Researcher: The target is a DUF2922 domain-containing protein from Bacillaceae, possibly just one domain of it, and the binder is a nanobody.

Target sequence: MAKVLELNFQAQDGTANVSIRNPKEPIDPVQVKAAMEQIIAANVLYSTKGELTGVIGARIIDRNTQEIEL

Starting design: EVQLVESGGGLVQPGGSLRLSCVGSGRFNDYFSLGWYRQAPGQEPEFLARILALDLTFYADSVKGRFTISRDLAKSTVYLQMDYLKPEDTAVYYCNAWDVKRRSEAWGQGTQVTVSS

A model of the two together, with the target as the first chain:
């Protein structure tokens, strides 16, 4: 089971996101918010859209596959 | 206000490894962004690595694949594992903590790393 936690940010010249593969569960919204605020404050992300200016949101992308036995 | 103390610096040969530790006077929690910087004489400070909530890590291109940042919140400690050291890695290495909740920043006193034959 491969989940991706996608963090979406407002940037100077558009939007930017950061994807975290296989996030440690359970995913705590408080910790997610803290991570996003730290990313903005630290200004350490590589972004072609300029500086990050705010939080837009976060979502879990959960892809499931089922193998068909032949 | 958290105080930071680095240790583990020293003299090492090229190609060698060193592990730096930085201990905080108070507990690190999920509101602390923890990082490592270095400064060589006559140069501006250089960002190396940072570890955030969710154990997210970020590295400068100059050290990707050679340096690894980690943390142990129970011990109030952040680490920098440095492998394949080069003479150009010679610098004073500084630990940095950002308390995002209190909007405060702390720096350690620095630890000298010298890479020389």

How does this design sit on the target?

Modeller: It has no reliably predicted placement. Every structure here, and every gain, loss or tie, is a computational estimate rather than a measurement. Residues are numbered sequentially along each chain, not by an antibody scheme.

Researcher: Call the best design so far the parent. What happens with S to A at position 33 in CDR1, plus L to V at 52 and F to W at 58 in CDR2?

Modeller: The variant ranks about level, so the parent stays. Binder A33 and V52 meet target Q38, and W58 lies against the target's hydrophobic I39, V44 and L45, yet these contacts bring no clear advantage.

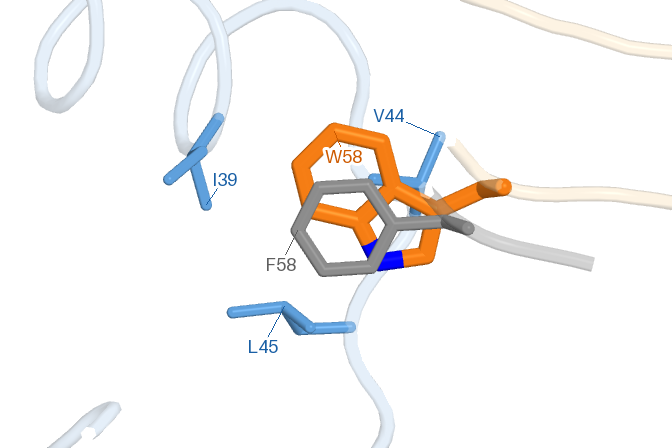
F to W at position 58, with the old side chain gray, the new one orange, and target I39, V44 and L45 blue. Throughout, dashed lines are the polar contacts of just the one model drawn; the discussion ignores those that don't recur across predictions.

Researcher: And S to Q at position 33, L to T at 54 and F to V at 58?

Modeller: It ranks lower. Two CDR2 side chains lose hydrophobic surface, but neither design has a dependable pose to explain the drop.

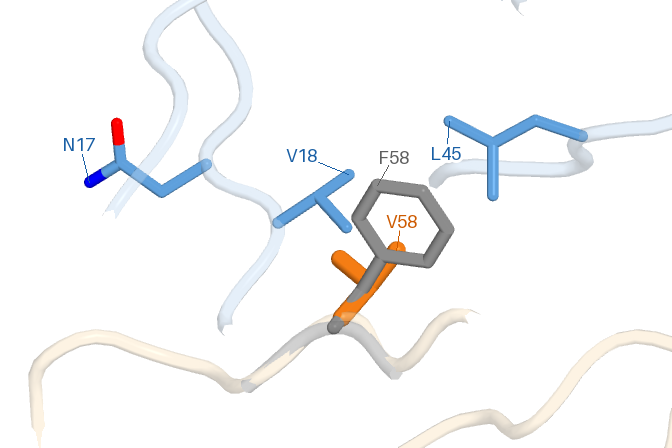
F to V at position 58 near target N17, V18 and L45, with the old binder laid onto the new pose.

Researcher: What about D to E at position 30 in CDR1?

Modeller: Computed binding is essentially unchanged. The side chain lengthens while keeping its charge, and the placement stays uncertain.

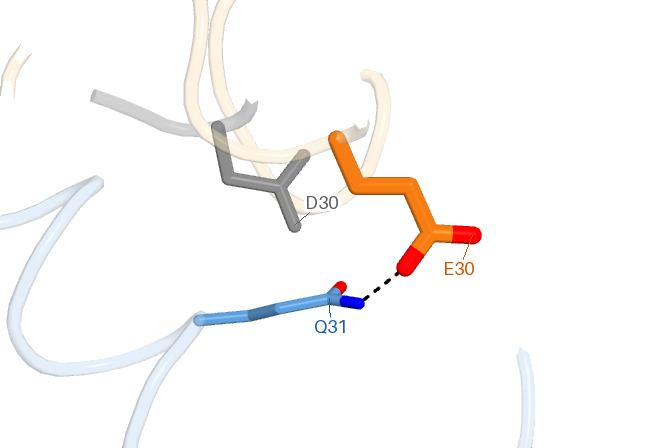
D to E at position 30, with target Q31.

Researcher: Suppose D to E at position 30 comes with Y to D at 31 and L to I at 56.

Modeller: That ranks higher and becomes the parent. A defined pose appears: binder E30 rests on target Q31, the backbones of E30 and D31 hydrogen-bond to target Q38, and binder I56 meets I20 on a target strand. E30 alone makes no clear difference, so the other mutations probably matter, but their shares are unknown.

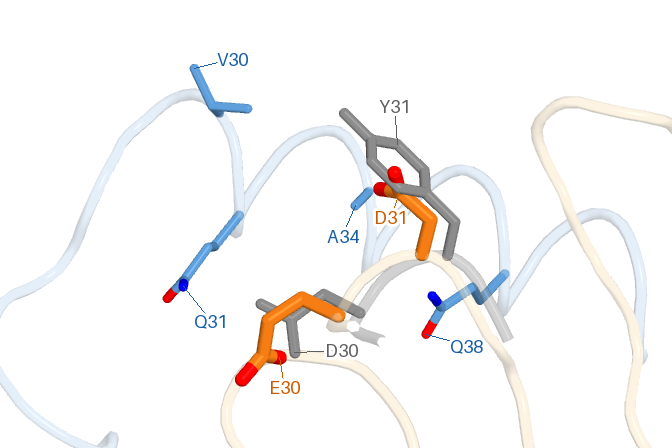
D to E at position 30 and Y to D at 31, with target V30, Q31, A34 and Q38.

Researcher: How does D to K at position 55 in CDR2 fare?

Modeller: Computed binding goes down. The parent's D55 forms a salt bridge with target K24. Lysine would put two positive charges together, which may be why the pose becomes uncertain.

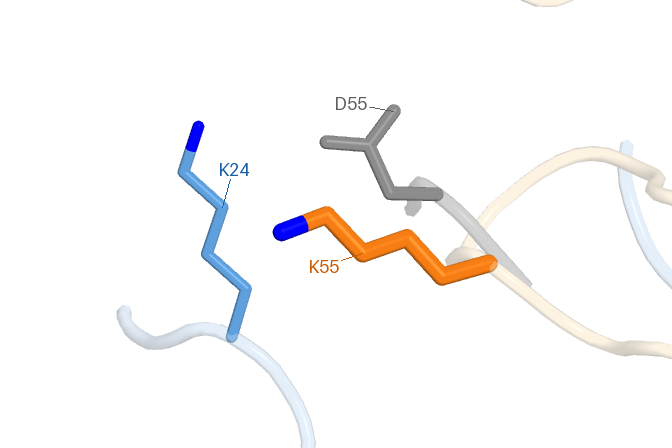
D to K at position 55, with target K24.

Researcher: And D to G at position 55?

Modeller: This also ranks lower, with no settled pose. Glycine is uncharged, so repulsion cannot explain both results. Losing the salt bridge is the likelier common cause.

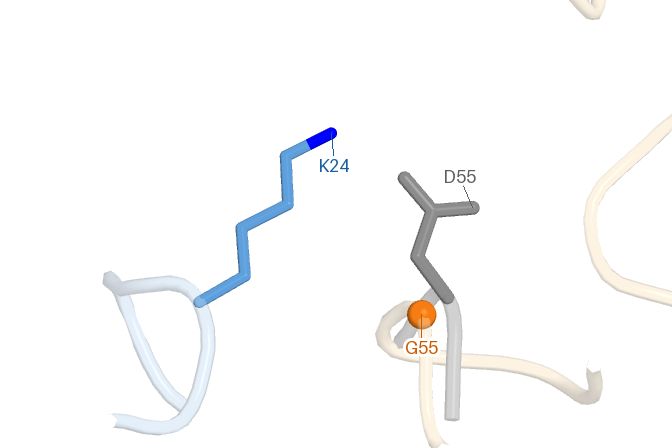
D to G at position 55, with target K24.

Researcher: What does L to F at position 52 do?

Modeller: Computed binding goes up sharply, and F52 is carried forward. It keeps leucine's contacts with target Q38 and I39 and also reaches A42, suggesting that the ring covers this helix face better. Binder F47 gains contact with target V44, and binder F58 with target V18, although D31 loses its hydrogen bond and binder A53 leaves target A34.

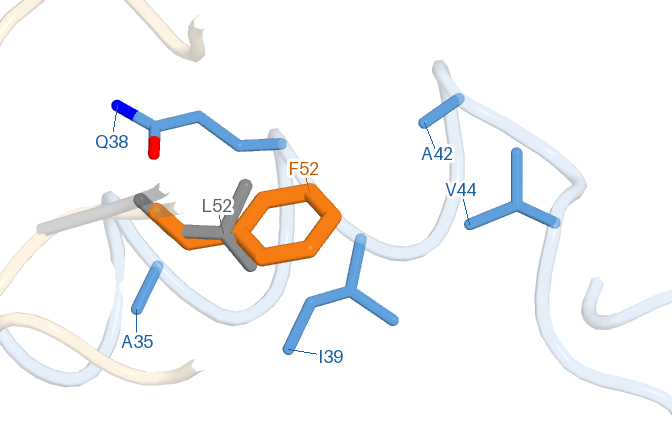
L to F at position 52, with target A35, Q38, I39, A42 and V44.

Researcher: Take S to M at position 33, A to T at 53 and L to Q at 54.

Modeller: The variant ranks far lower and cannot be placed reliably. In the parent, S33 touches target Q38, A53 sits on target A35 with a backbone hydrogen bond to Q38, and L54 covers target Q31 and V32. Added bulk or polarity may spoil that fit, but no mutation is isolated.

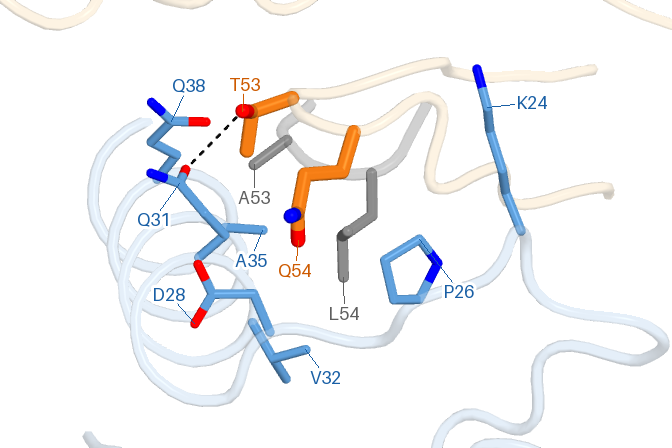
L to Q at position 54 and A to T at 53, with target residues including Q31, V32, A35 and Q38.

Researcher: What of L to Q at position 54, I to V at 56 and, in CDR3, V to F at 100?

Modeller: Computed binding goes down steeply, leaving no clear pose. The original residues touch target Q31 and V32, I20, and Q38, respectively. Both variants carrying Q54 fall far, hinting that this position prefers a hydrophobic side chain, though each has other mutations.

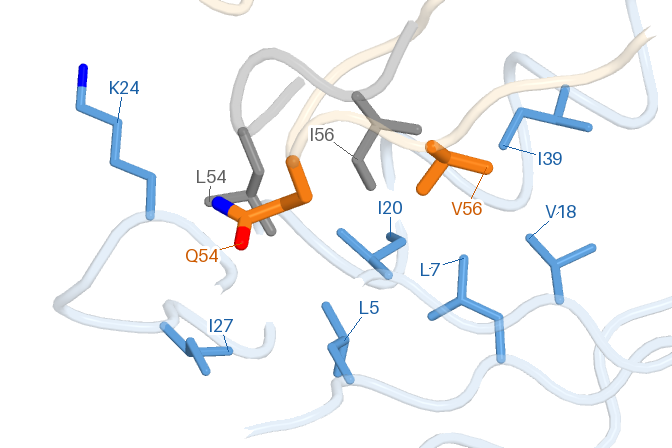
L to Q at position 54 and I to V at 56, with target residues including V18, I20 and K24.

Researcher: And F to M at position 32, S to N at 33 and A to P at 53?

Modeller: It ranks lower. Binder M32 only grazes target Q38, as F32 does. Binder N33 and D31 gain hydrogen bonds to Q38, P53 touches target A35 and Q38, and F52 reaches target V44. However, the backbone bonds from binder positions 30 and 53 to Q38 disappear, along with D55's packing against target K24. Those losses may outweigh the gains.

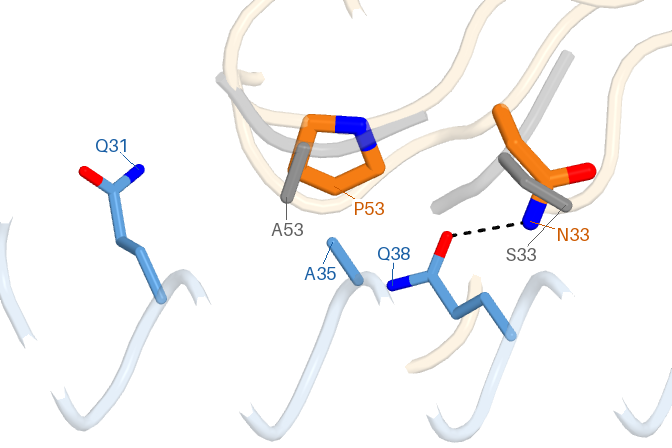
A to P at position 53 and S to N at 33, with target Q31, A35 and Q38.

Researcher: How about V to E at position 100?

Modeller: It ranks higher, giving a new parent. E100 keeps the contact with target Q38 and extends to target E37. The added packing may offset bringing two negative charges close together.

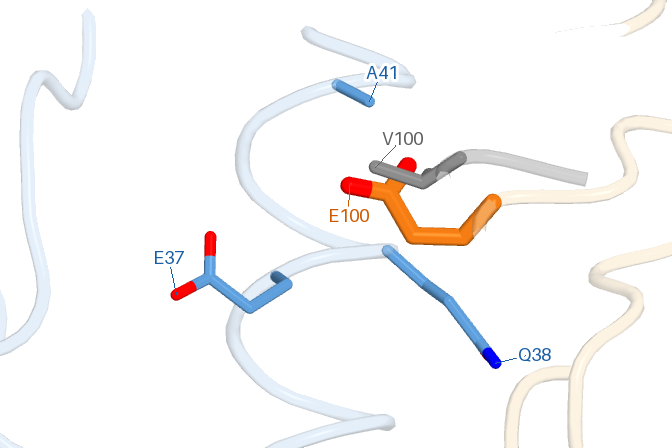
V to E at position 100, with target E37, Q38 and A41.

Researcher: What follows from I to L at position 56?

Modeller: Computed binding goes down a long way. Both isomers touch target I20, while binder A53 gains target A34 and D55 stops packing against target K24. Different branching may shift the loop, but the contacts hardly explain so large a drop.

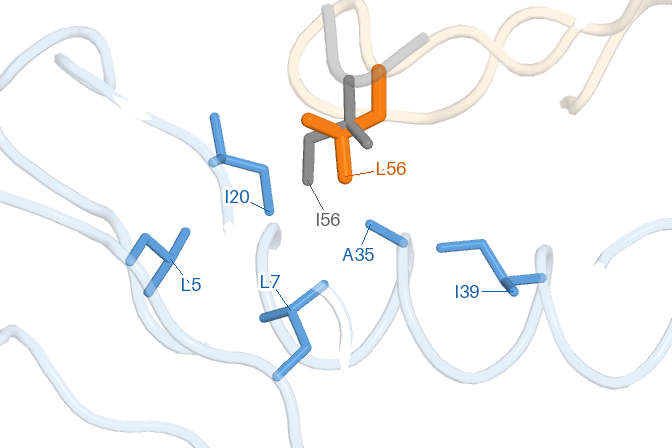
I to L at position 56, with target L5, L7, I20, A35 and I39.

Researcher: Consider E to Y at position 30, F to D at 32 and F to L at 52.

Modeller: That ranks far lower, with no trustworthy pose. It replaces E30 and F52, which both engage the target helix, and F32, which only brushes it. Their effects cannot be separated here.

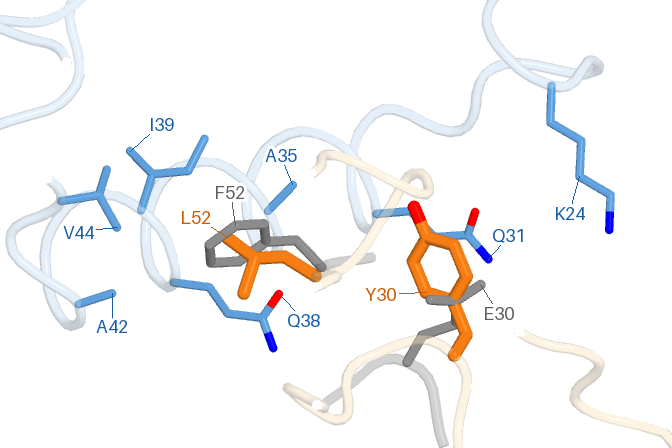
F to L at position 52 and E to Y at 30, with target residues including Q31, Q38, I39 and A42.

Researcher: And F to L at position 52 alone?

Modeller: It too ranks far lower. Leucine still touches target Q38 and I39 but misses A42, supporting the idea that the ring's reach matters.

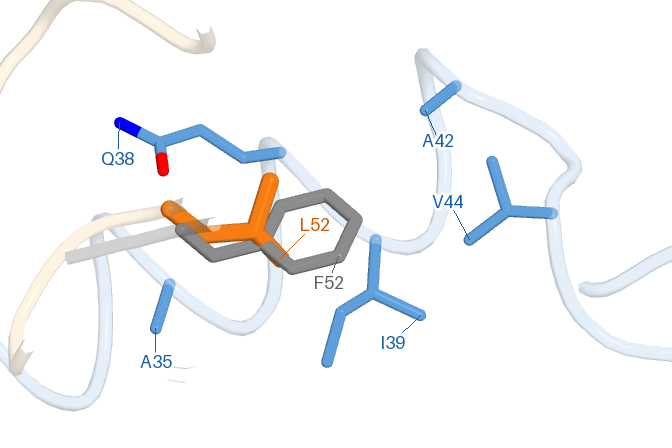
F to L at position 52, with target A35, Q38, I39, A42 and V44.

Researcher: What about F to G at position 52?

Modeller: Computed binding goes down sharply, and the placement becomes uncertain. Glycine offers no side chain to cover target Q38, I39 and A42, and may also loosen CDR2.

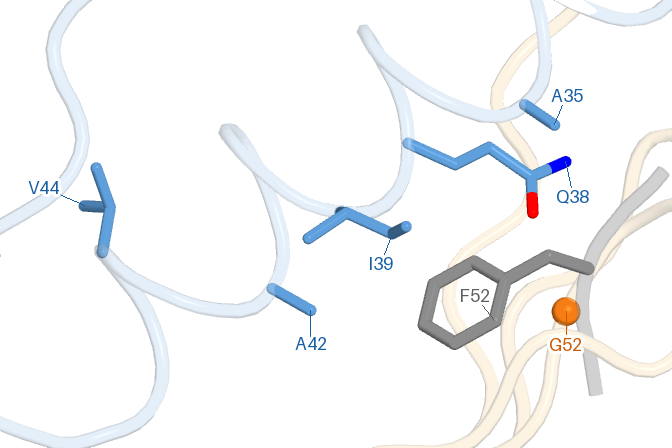
F to G at position 52, with target A35, Q38, I39, A42 and V44.

Researcher: In CDR3, how do W to D at position 98, D to N at 99 and E to V at 100 fare?

Modeller: The variant ranks higher and becomes the parent. Binder V100 takes over packing against target A41 from W98, whose replacement barely reaches it. Position 99 has no steady target contact either way. Removing the negative charge beside target E37 might help, but valine ranks below glutamate when W98 and D99 are present, so the gain probably depends on the neighbouring mutations.

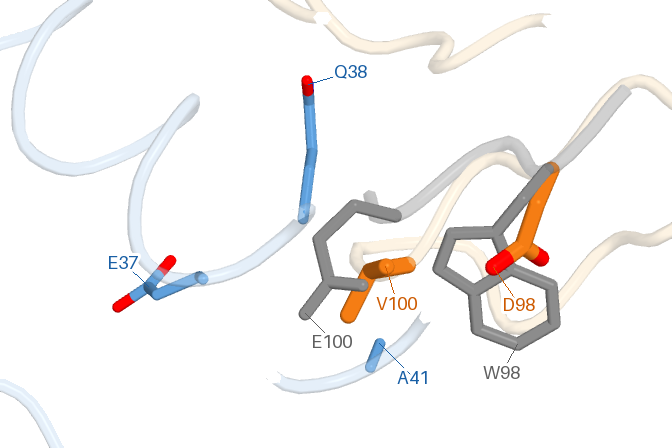
E to V at position 100 and W to D at 98, with target E37, Q38 and A41.

Researcher: And F to E at position 32, F to N at 52 and I to V at 56?

Modeller: Computed binding goes down heavily, with no reliable pose. Losing the F52 ring from the target helix is a plausible cause, given the single mutations there. The new charge at 32, or a shorter side chain facing target I20, could also contribute.

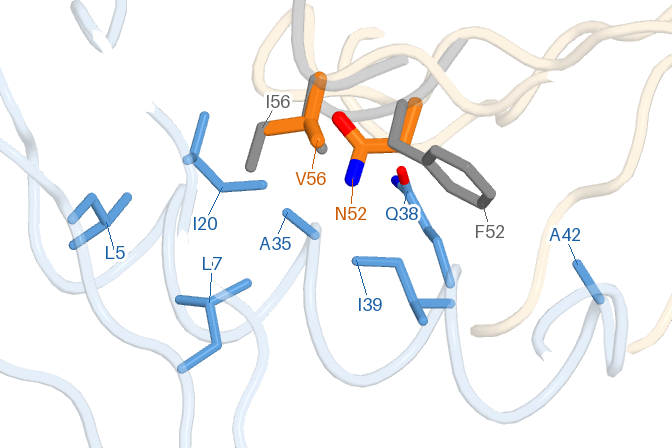
F to N at position 52 and I to V at 56, laid onto the parent's pose, with target residues including I20, Q38, I39 and A42.

Researcher: Which design is best overall?

Modeller: The best is this one: EVQLVESGGGLVQPGGSLRLSCVGSGRFNEDFSLGWYRQAPGQEPEFLARIFALDITFYADSVKGRFTISRDLAKSTVYLQMDYLKPEDTAVYYCNADNVKRRSEAWGQGTQVTVSS

It carries E30, D31, F52, I56, D98 and N99, with position 100 back at valine. It ranks far higher than the start, and its interface is confidently predicted.

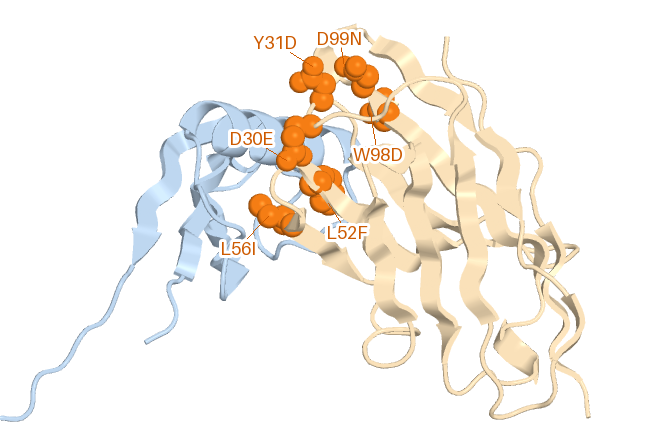
The final complex, with the target pale blue, the binder pale orange, and side chains that differ from the start as orange spheres.

Researcher: What does this target want from a binder?

Modeller: The predictions favor a largely hydrophobic CDR2 spanning the target's helix and strands. The clearest preferences are phenylalanine at 52 against target Q38, I39 and A42, isoleucine at 56 against target I20, and aspartate at 55 paired with target K24.

With less direct support, they favor small A53 on target A35, leucine at 54 on target Q31 and V32, and backbone hydrogen bonds from binder 30 and 53 to target Q38. Binder F58 covers target V18, I39 and L45, framework F47 covers target V44, and V100 suits target A41 when accompanied by binder D98 and N99.

They disfavor shrinking binder position 52, removing the acid at 55, or even swapping isoleucine for leucine at 56. More tentatively, they argue against larger residues at 33 and 53 or polar ones at 54.